Antibody side chains on an alanine-rich helix of a DUF1508 domain-containing protein

The target, a DUF1508 domain-containing protein from Methylobacterium, poses a problem of scarcity. Its binding site is mostly a helix studded with alanines, which offers a binder a shallow, apolar surface and few polar groups to hold. A leucine, a histidine, a serine and a glutamine break the monotony, and strand residues with larger side chains lie beside the helix. A binder must therefore cover small side chains closely while using the rare polar ones well. The binder here is an antibody Fv, numbered sequentially along each chain; H: and L: mark its heavy and light chains, and residues without a prefix belong to the target. All structures and effects described are computed by a structure prediction model, and none has been confirmed by experiment.

Target sequence: MHFQIRQDGDRWSWVLLGEADETIAESDQTFPSAAQASAAALAFAHLVARAGKSLTVTPSGTLPGTLL

Starting binder, heavy then light variable domain: VH: EVQLVESGGGLVQPGGSLRLSCVASGLLSPYYVESWVRQAPGKGLEWVSAIWSRIGQTYYSDSVKGRFTISRDSSMNTLYLQMDSLRVEDTAVYFCARQDLDIEGGGVDYYPYFEYWGQGTLVTVSS VL: QSVVTQPPSVSAAPGQKVTISCSGGSFNIGRFSVSWYQQLPGTAPKLLIYDNNKRPSGIPDRFSGSKSGTSATLDITGLQTGDEADYYCGTEGPGDSFFVFGGGTKLTVL

A model of the two together, with the target as the first chain:
Amino acid sequence: MHFQIRQDGDRWSWVLLGEADETIAESDQTFPSAAQASAAALAFAHLVARAGKSLTVTPSGTLPGTLL
Amino acid sequence: EVQLVESGGGLVQPGGSLRLSCVASGLLSPYYVESWVRQAPGKGLEWVSAIWSRIGQTYYSDSVKGRFTISRDSSMNTLYLQMDSLRVEDTAVYFCARQDLDIEGGGVDYYPYFEYWGQGTLVTVSS
Amino acid sequence: QSVVTQPPSVSAAPGQKVTISCSGGSFNIGRFSVSWYQQLPGTAPKLLIYDNNKRPSGIPDRFSGSKSGTSATLDITGLQTGDEADYYCGTEGPGDSFFVFGGGTKLTVL
């Protein structure tokens, strides 16, 4: 799995891709820069790591990213 | 706090290659951005490249895209800059710089700056 | 030419105040926070100000920063001979440009 930072016009977003490049998750907002999208991706990775220790997953879109 | 030590500078001919290293030590967070910043003799600071921890995202200035590669060995806390197809205008002191991130804020309103700096390593590209 | 500009030099006497300007545009300083760096002769840069006006630990309050619109300023009061250095502002650039520095300002203390 790996993150990809994408540009659409003057806005940026992140996507988490699986081994077959299938979309696993994506940002639910856009950012004014590639650096801010990267920070948001890192924050999402941190939240997922913390959630994995608790084994509590909520499939609603209340996190910075949305699981698909 | 955090200490950064660069190495690998030297004299190289145009078209040559060189790899710089930067070893980080001290109170290290797993959430950071590390950069290379260069300064040509008698000139100002120029950001060169950055790499994000964990996600591995990289960025390059237009002046070095396709010629330089930033990478990191997290087990050794070492940042690298592979410099290929070197030009005379790449002559500079190369600094390693780092920003530790407060990730508890969820990454919102992130702005880059350089919190820690090494002392630099000189690269001279000359015939 | 840097897209973020600073005066090439400023000077003032010991004990006086100096203001260093940093001028950019709507796609850099107008959008993003400004940081300031001091580079003493023959040394590495040091962070003075981040997030427009915040001081890291160990930076005295005679260094202060501000930002308005597409411009930022660094104020240094109570000038000391040890403040003689080059000063750089910097901010995030447009697009995927991670960071851009101003051209630098040489401070001379006379």

In the starting model, H:Trp52 and H:Ile55 of CDR-H2 cover the helix around Ala35, Ser38 and Leu42, while H:Tyr31 of CDR-H1 and H:Ile103 of CDR-H3 sit over Leu42 and His46. H:Tyr110 of CDR-H3 lies on Ala35 and Ala39. The light chain reaches the edge of the site: L:Phe32 covers Pro32 and Ser33, L:Asp96 lies against Trp12, and L:Arg31 forms a salt bridge with Asp10.

The H:R54G + H:G107D + L:F32V variant is predicted to bind the target far worse than the starting design. Before the swaps, H:Arg54 packs against Leu42, H:Gly107 lightly touches Ala39 and Ala43, and L:Phe32 covers Pro32 and Ser33. The model settles on no reliable arrangement afterwards, so the new contacts cannot be read. Lost side-chain bulk at two positions and a charge facing alanines may all contribute, but the swaps cannot be separated.

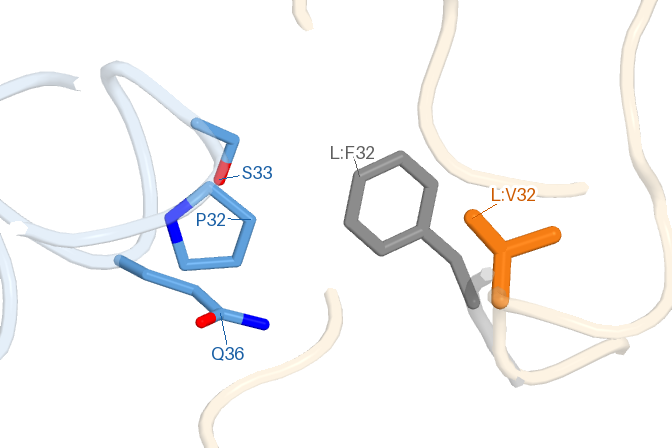
Close-up of L:F32V near target residues Pro32, Ser33 and Gln36, with the old side chain in gray, the new one in orange and the target's residues in blue. In every panel, a dashed line is a polar contact in that particular model; the text follows the consensus of the predictions, so the two can differ.

The CDR-H3 swaps H:L101Q + H:I103F + H:G107L in the binder greatly weaken predicted binding to the target. H:Phe103 still covers Leu42, Ala43 and His46, as H:Ile103 does, and residue 101 keeps its light touch on Leu42. H:Leu107 touches only Ala43, where glycine also reaches Ala39. The whole pose shifts, perhaps because the loop must accommodate more bulk; no single swap can be blamed.

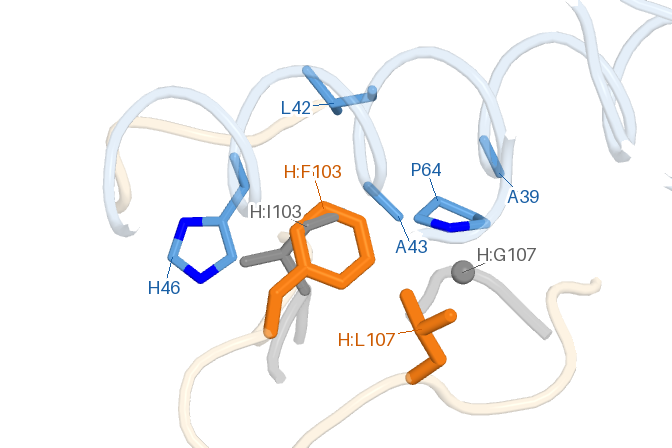
Close-up of H:I103F and H:G107L near target residues Ala39, Leu42, Ala43, His46 and Pro64.

The H:Y59M variant's predicted binding to the target outperforms the running best. In CDR-H2, the side chain of H:Tyr59 packs on Ala34 and hydrogen-bonds to that residue's backbone and to Ser38. Methionine gives up both hydrogen bonds and packs on Ala35 instead, while H:Trp52 loses Leu42 and H:Tyr110 gains Gln36. A flexible, apolar side chain may simply suit this alanine surface better. H:Y59M is carried forward.

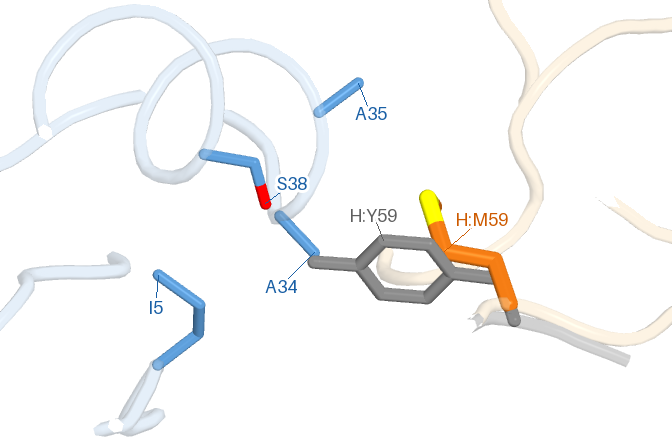
Close-up of H:Y59M near target residues Ile5, Ala34, Ala35 and Ser38.

What H:W52H + L:G95V + L:D96F produces, where the target is concerned, is much weaker predicted binding. H:Trp52 had covered Ala35, Ser38 and Ala39; in CDR-L3, L:Gly95 brushed Trp12, Ser33 and Ala34, and L:Asp96 packed on Trp12. No trustworthy pose emerges with the swaps in place. Histidine is smaller and more polar than tryptophan, a plausible handicap over alanines, though the light-chain swaps may share the blame.

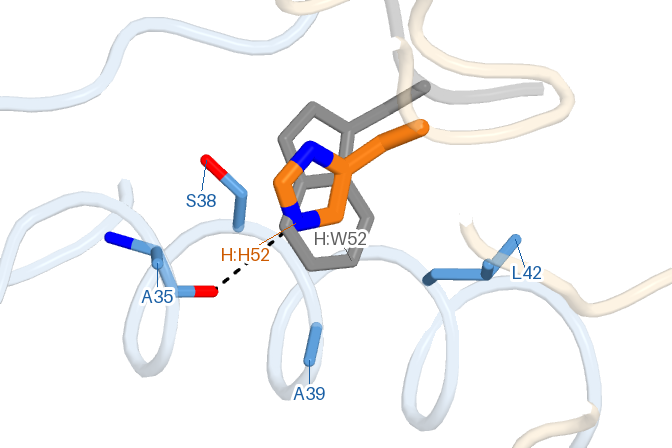
Close-up of H:W52H near target residues Ala35, Ser38, Ala39 and Leu42.

The H:P112F variant is predicted to bind the target better. H:Pro112, in CDR-H3, makes no steady contact with the target, whereas H:Phe112 packs on Ala35, Gln36 and Ala39. Nearby, H:Val108 gains Ala39 and Ala43, and H:Tyr110 trades Ala35 for Phe31. The likely benefit is a broad aromatic face covering small side chains that were poorly covered before. H:P112F joins H:Y59M in the running best.

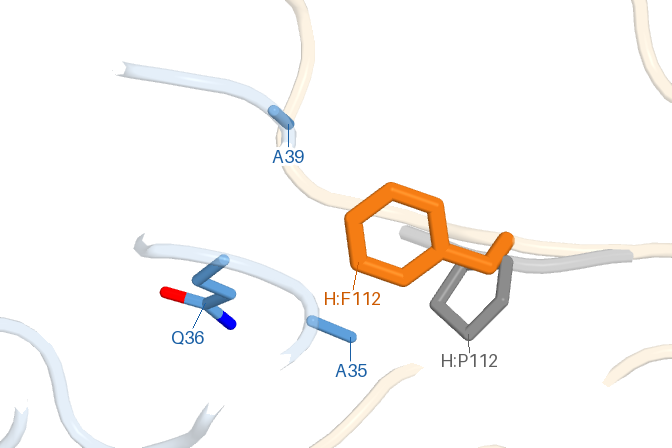
Close-up of H:P112F near target residues Ala35, Gln36 and Ala39.

The combined CDR swaps H:W52Y + H:F112S + L:D96N in the binder greatly weaken predicted binding to the target. They alter H:Trp52 on Ala35, Ser38 and Ala39, H:Phe112 on Ala35, Gln36 and Ala39, and L:Asp96 on Trp12. The resulting pose is too uncertain to interpret. Serine is small and polar and cannot replace phenylalanine's apolar cover, which may matter here, but the trio leaves each swap's share unknown.

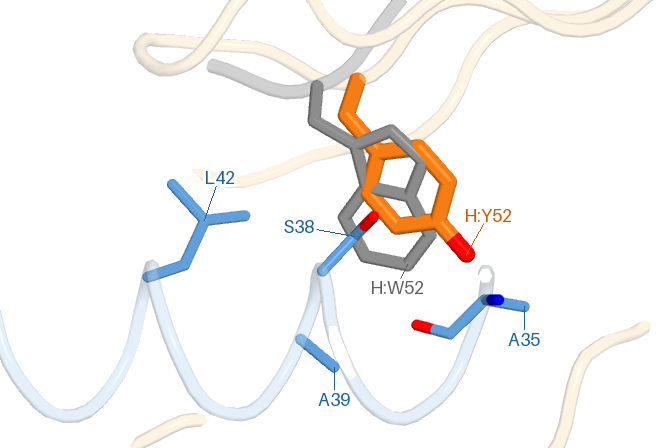
Close-up of H:W52Y near target residues Ala35, Ser38, Ala39 and Leu42.

The H:G106L variant's predicted binding to the target underperforms the running best. H:Gly106 in CDR-H3 only grazes Ala43, and leucine finds no steady contact at all. H:Val108 loses Ala39 and Ala43, and H:Tyr110 loses Phe31, although its backbone now hydrogen-bonds to Gln36. The added bulk probably disturbs the loop without earning any contact of its own.

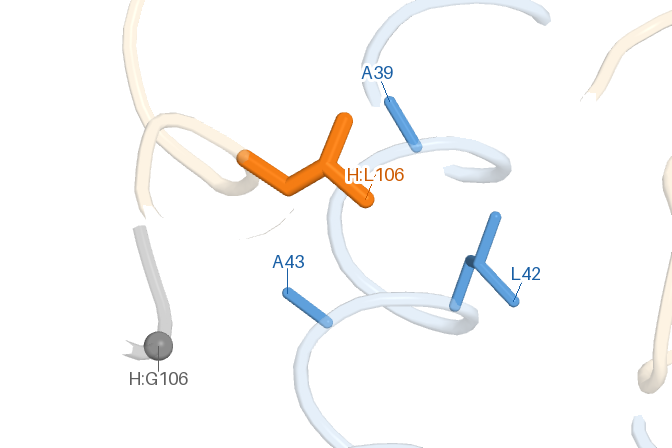
Close-up of H:G106L near target residues Ala39, Leu42 and Ala43, with the old binder laid onto the new pose.

What H:F112I produces, where the target is concerned, is much weaker predicted binding. Isoleucine at this CDR-H3 position still packs on Ala35 but no longer on Gln36 or Ala39, and H:Tyr110 loses Phe31 and Ala40. Both side chains are apolar, so the inference is that the size and flatness of the aromatic ring matter here, beyond its greasiness.

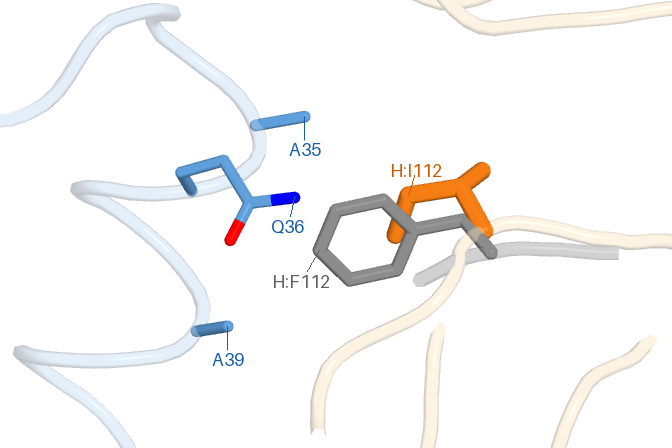
Close-up of H:F112I near target residues Ala35, Gln36 and Ala39.

The H:I103L variant is predicted to bind the target worse. Leucine keeps every direct contact that H:Ile103 makes in CDR-H3, with Leu42, Ala43 and His46. The changes lie elsewhere: H:Val108 leaves Ala39 and Ala43, and H:Tyr110 swaps its packing on Phe31 for a backbone hydrogen bond to Gln36. The two side chains are equal in size, so a difference in shape may be what unsettles the neighbors.

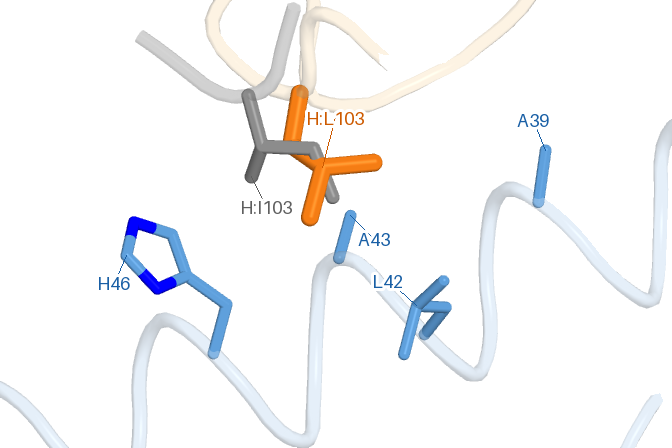
Close-up of H:I103L near target residues Ala39, Leu42, Ala43 and His46.

The CDR-H3 swap H:G107M in the binder weakens predicted binding to the target. Neither H:Gly107 nor methionine holds a steady contact in these models, and no neighboring contact changes. The contacts therefore do not explain the result; a cost to the loop itself is possible but unseen.

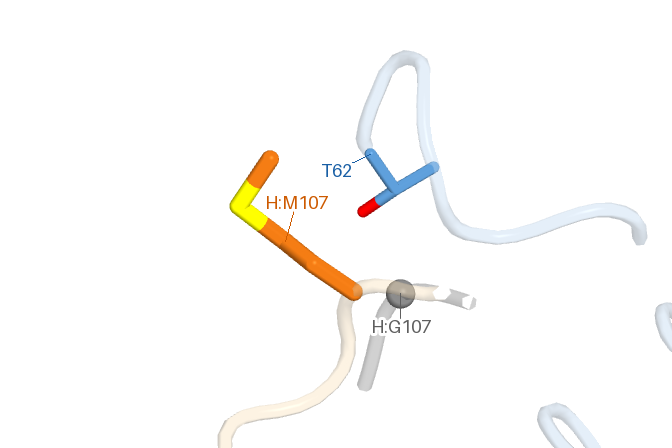
Close-up of H:G107M near target residue Thr62.

The predicted binding of the H:M59L + H:V108I + L:G95K variant to the target underperforms the running best. H:Leu59 packs on Ala34, where H:Met59 only grazes Ala34 and Ala35, and H:Ile108 keeps valine's hold on Ala39 and Ala43. L:Lys95 still brushes Trp12 but leaves Ala34. H:Gln57 gains Ser38 and L:Arg31 regains its salt bridge with Asp10, yet H:Trp52 loses Ala39 and L:Asp96 loses Trp12. Those losses may outweigh the gains, but the responsible swap is not identifiable.

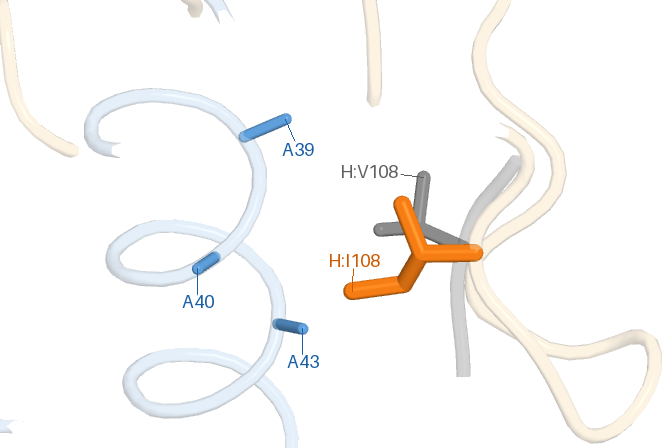
Close-up of H:V108I near target residues Ala39, Ala40 and Ala43, with the old binder laid onto the new pose.

What H:W52L produces, where the target is concerned, is much weaker predicted binding. In CDR-H2, H:Trp52 spans Ala35, Ser38 and Ala39; leucine retains only Ser38. H:Val108 and H:Tyr110 also lose their packing on Ala39, Ala43 and Phe31, and the salt bridge from L:Arg31 to Asp10 does not compensate. Since leucine is apolar too, the loss probably reflects the missing breadth of an aromatic ring.

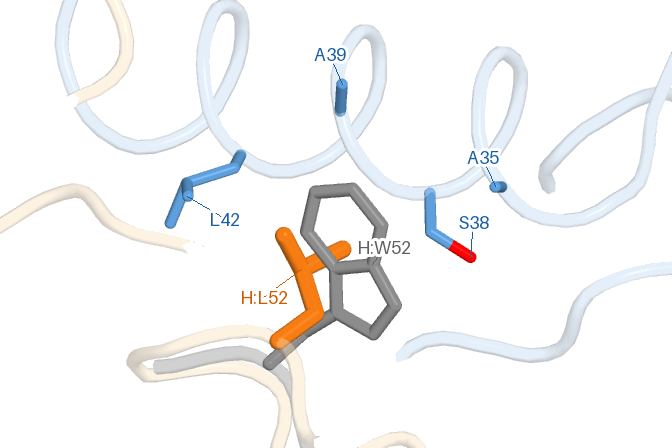
Close-up of H:W52L near target residues Ala35, Ser38, Ala39 and Leu42.

The H:Y31F + H:G107V + L:F32Y variant is predicted to bind the target far worse. H:Phe31 still packs on Leu42 and His46 but cannot make tyrosine's side-chain hydrogen bond to His46. H:Val107 only grazes Ala40 and Ala43, and L:Tyr32 loosens its predecessor's packing on Pro32 and Ser33. H:Val108 again leaves Ala39 and Ala43. The lost polar contact is one plausible cause among several.

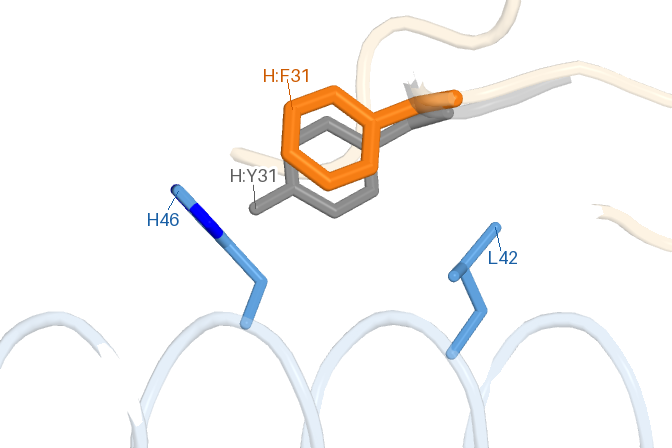
Close-up of H:Y31F near target residues Leu42 and His46.

The CDR-H1 swap H:Y31A in the binder weakens predicted binding to the target. H:Tyr31 packs on Leu42 and His46 and hydrogen-bonds to the histidine; alanine merely grazes Leu42. H:Glu104 gains a salt bridge with Arg50, but H:Val108 and H:Tyr110 lose packing. Alanine is probably too small, and too inert, to serve both target residues.

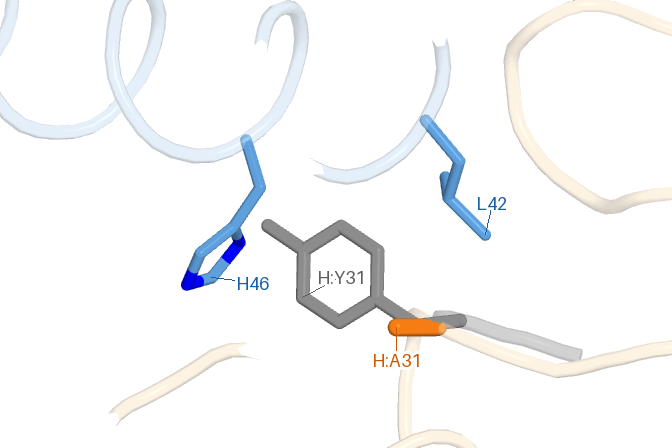
Close-up of H:Y31A near target residues Leu42 and His46.

The L:F32L variant's predicted binding to the target parallels the running best. L:Phe32 in CDR-L1 packs on Pro32 and Ser33, while leucine only brushes Gln36. Other contacts shift in exchange: H:Met59 packs on Ala35, L:Glu92 on Gln36, and the backbone of L:Gly95 hydrogen-bonds to that of Ala34, as H:Tyr110 gives up Phe31 and Ala40. Gains and losses may roughly cancel. The swap is not kept.

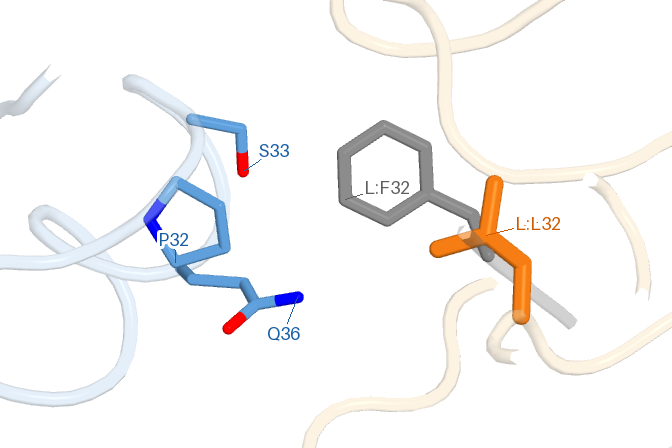
Close-up of L:F32L near target residues Pro32, Ser33 and Gln36.

What H:Q57L produces, where the target is concerned, is weaker predicted binding. This CDR-H2 side chain extends its packing from Ile5 to Phe3 and Ser38 as well, so its own contacts improve. However, H:Ile55 loses Ser38 and H:Val108 loses Ala39 and Ala43. The apolar newcomer perhaps gains its ground at its neighbors' expense.

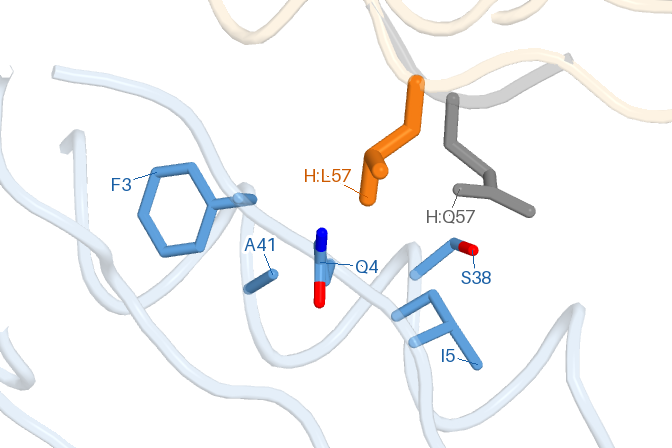
Close-up of H:Q57L near target residues Phe3, Gln4, Ile5, Ser38 and Ala41.

The H:Y31D + H:W52F + L:D96F variant is predicted to bind the target better. H:Asp31 retains both the packing on Leu42 and His46 and the hydrogen bond to His46. H:Phe52 holds Ala35, Ser38 and Ala39 and adds Leu42, while L:Phe96 extends from Trp12 to Ile5 and Ala34. H:Arg54 also gains Ala45 and His46, with a hydrogen bond to the latter. Acidic and aromatic groups plausibly suit these histidine and apolar surroundings respectively, but the gain belongs to the trio. All three swaps enter the running best.

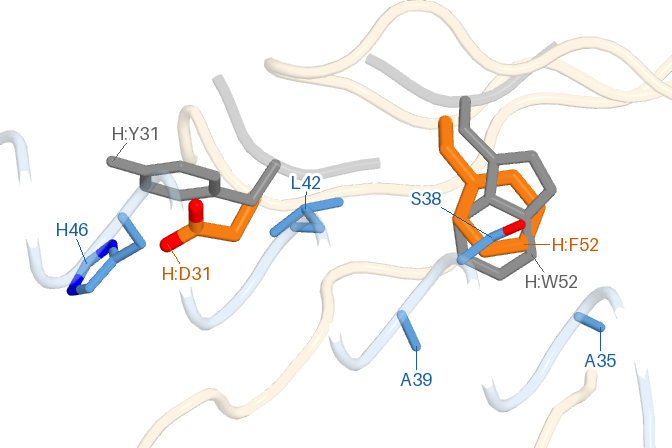
Close-up of H:W52F and H:Y31D near target residues Ala35, Ser38, Ala39, Leu42 and His46.

The CDR-H3 swap H:D109Q in the binder leaves predicted binding to the target about as it was. Neither aspartate nor glutamine makes a steady contact with the target, so removing this charge has little visible reason to matter. The running best keeps H:Asp109.

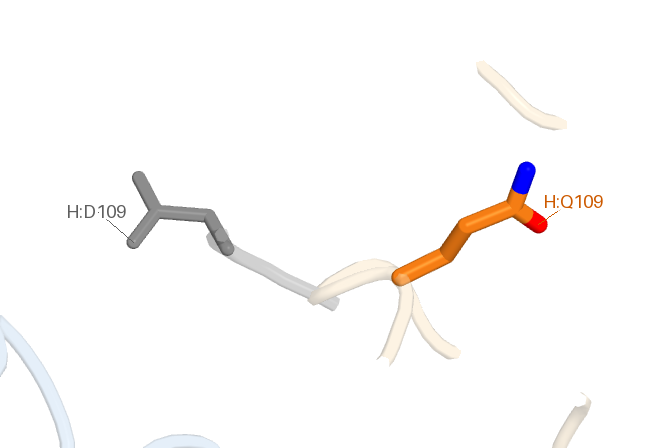
Close-up of H:D109Q with the old binder laid onto the new pose, where no target residue is close enough to be drawn.

The overall best design is therefore the one carrying H:Y59M, H:P112F, H:Y31D, H:W52F and L:D96F. Its predicted binding is far better than that of the starting design, and its modelled interface is confident.

Best design, heavy then light variable domain: VH: EVQLVESGGGLVQPGGSLRLSCVASGLLSPDYVESWVRQAPGKGLEWVSAIFSRIGQTMYSDSVKGRFTISRDSSMNTLYLQMDSLRVEDTAVYFCARQDLDIEGGGVDYYFYFEYWGQGTLVTVSS VL: QSVVTQPPSVSAAPGQKVTISCSGGSFNIGRFSVSWYQQLPGTAPKLLIYDNNKRPSGIPDRFSGSKSGTSATLDITGLQTGDEADYYCGTEGPGFSFFVFGGGTKLTVL

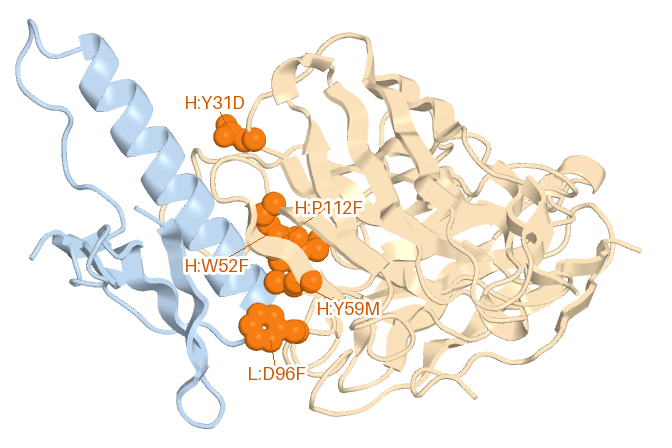
The whole final complex, with the target in pale blue, the binder in pale orange and the side chains that differ from the start as orange spheres.

What this target wants, as far as the predictions go, is broad apolar cover over the alanines and a polar partner at His46. The predictions favor an aromatic ring at H:112, where isoleucine alone costs a great deal. At H:52 they favor tryptophan or phenylalanine: leucine alone fares far worse, while histidine and tyrosine fail only in mixed company and remain less certain. H:Met59 is favored over tyrosine, and leucine there is untested by itself. At H:31 the side chain should reach Leu42 and His46 and offer a hydrogen bond; alanine is disfavored, and aspartate succeeds only alongside other swaps. H:Ile103 is best left alone over Leu42, Ala43 and His46. L:Phe96 accompanies a gain with Trp12, Ile5 and Ala34, but also appears in a failed combination, so its own value is open. L:Phe32 tolerates leucine.

The predictions also advise against adding bulk at H:Gly106 and H:Gly107, even where contacts do not show why, and against making H:Gln57 apolar merely to gain packing. A swap can improve its own contacts and still weaken the predicted whole, so the neighbors deserve as much attention as the new side chain.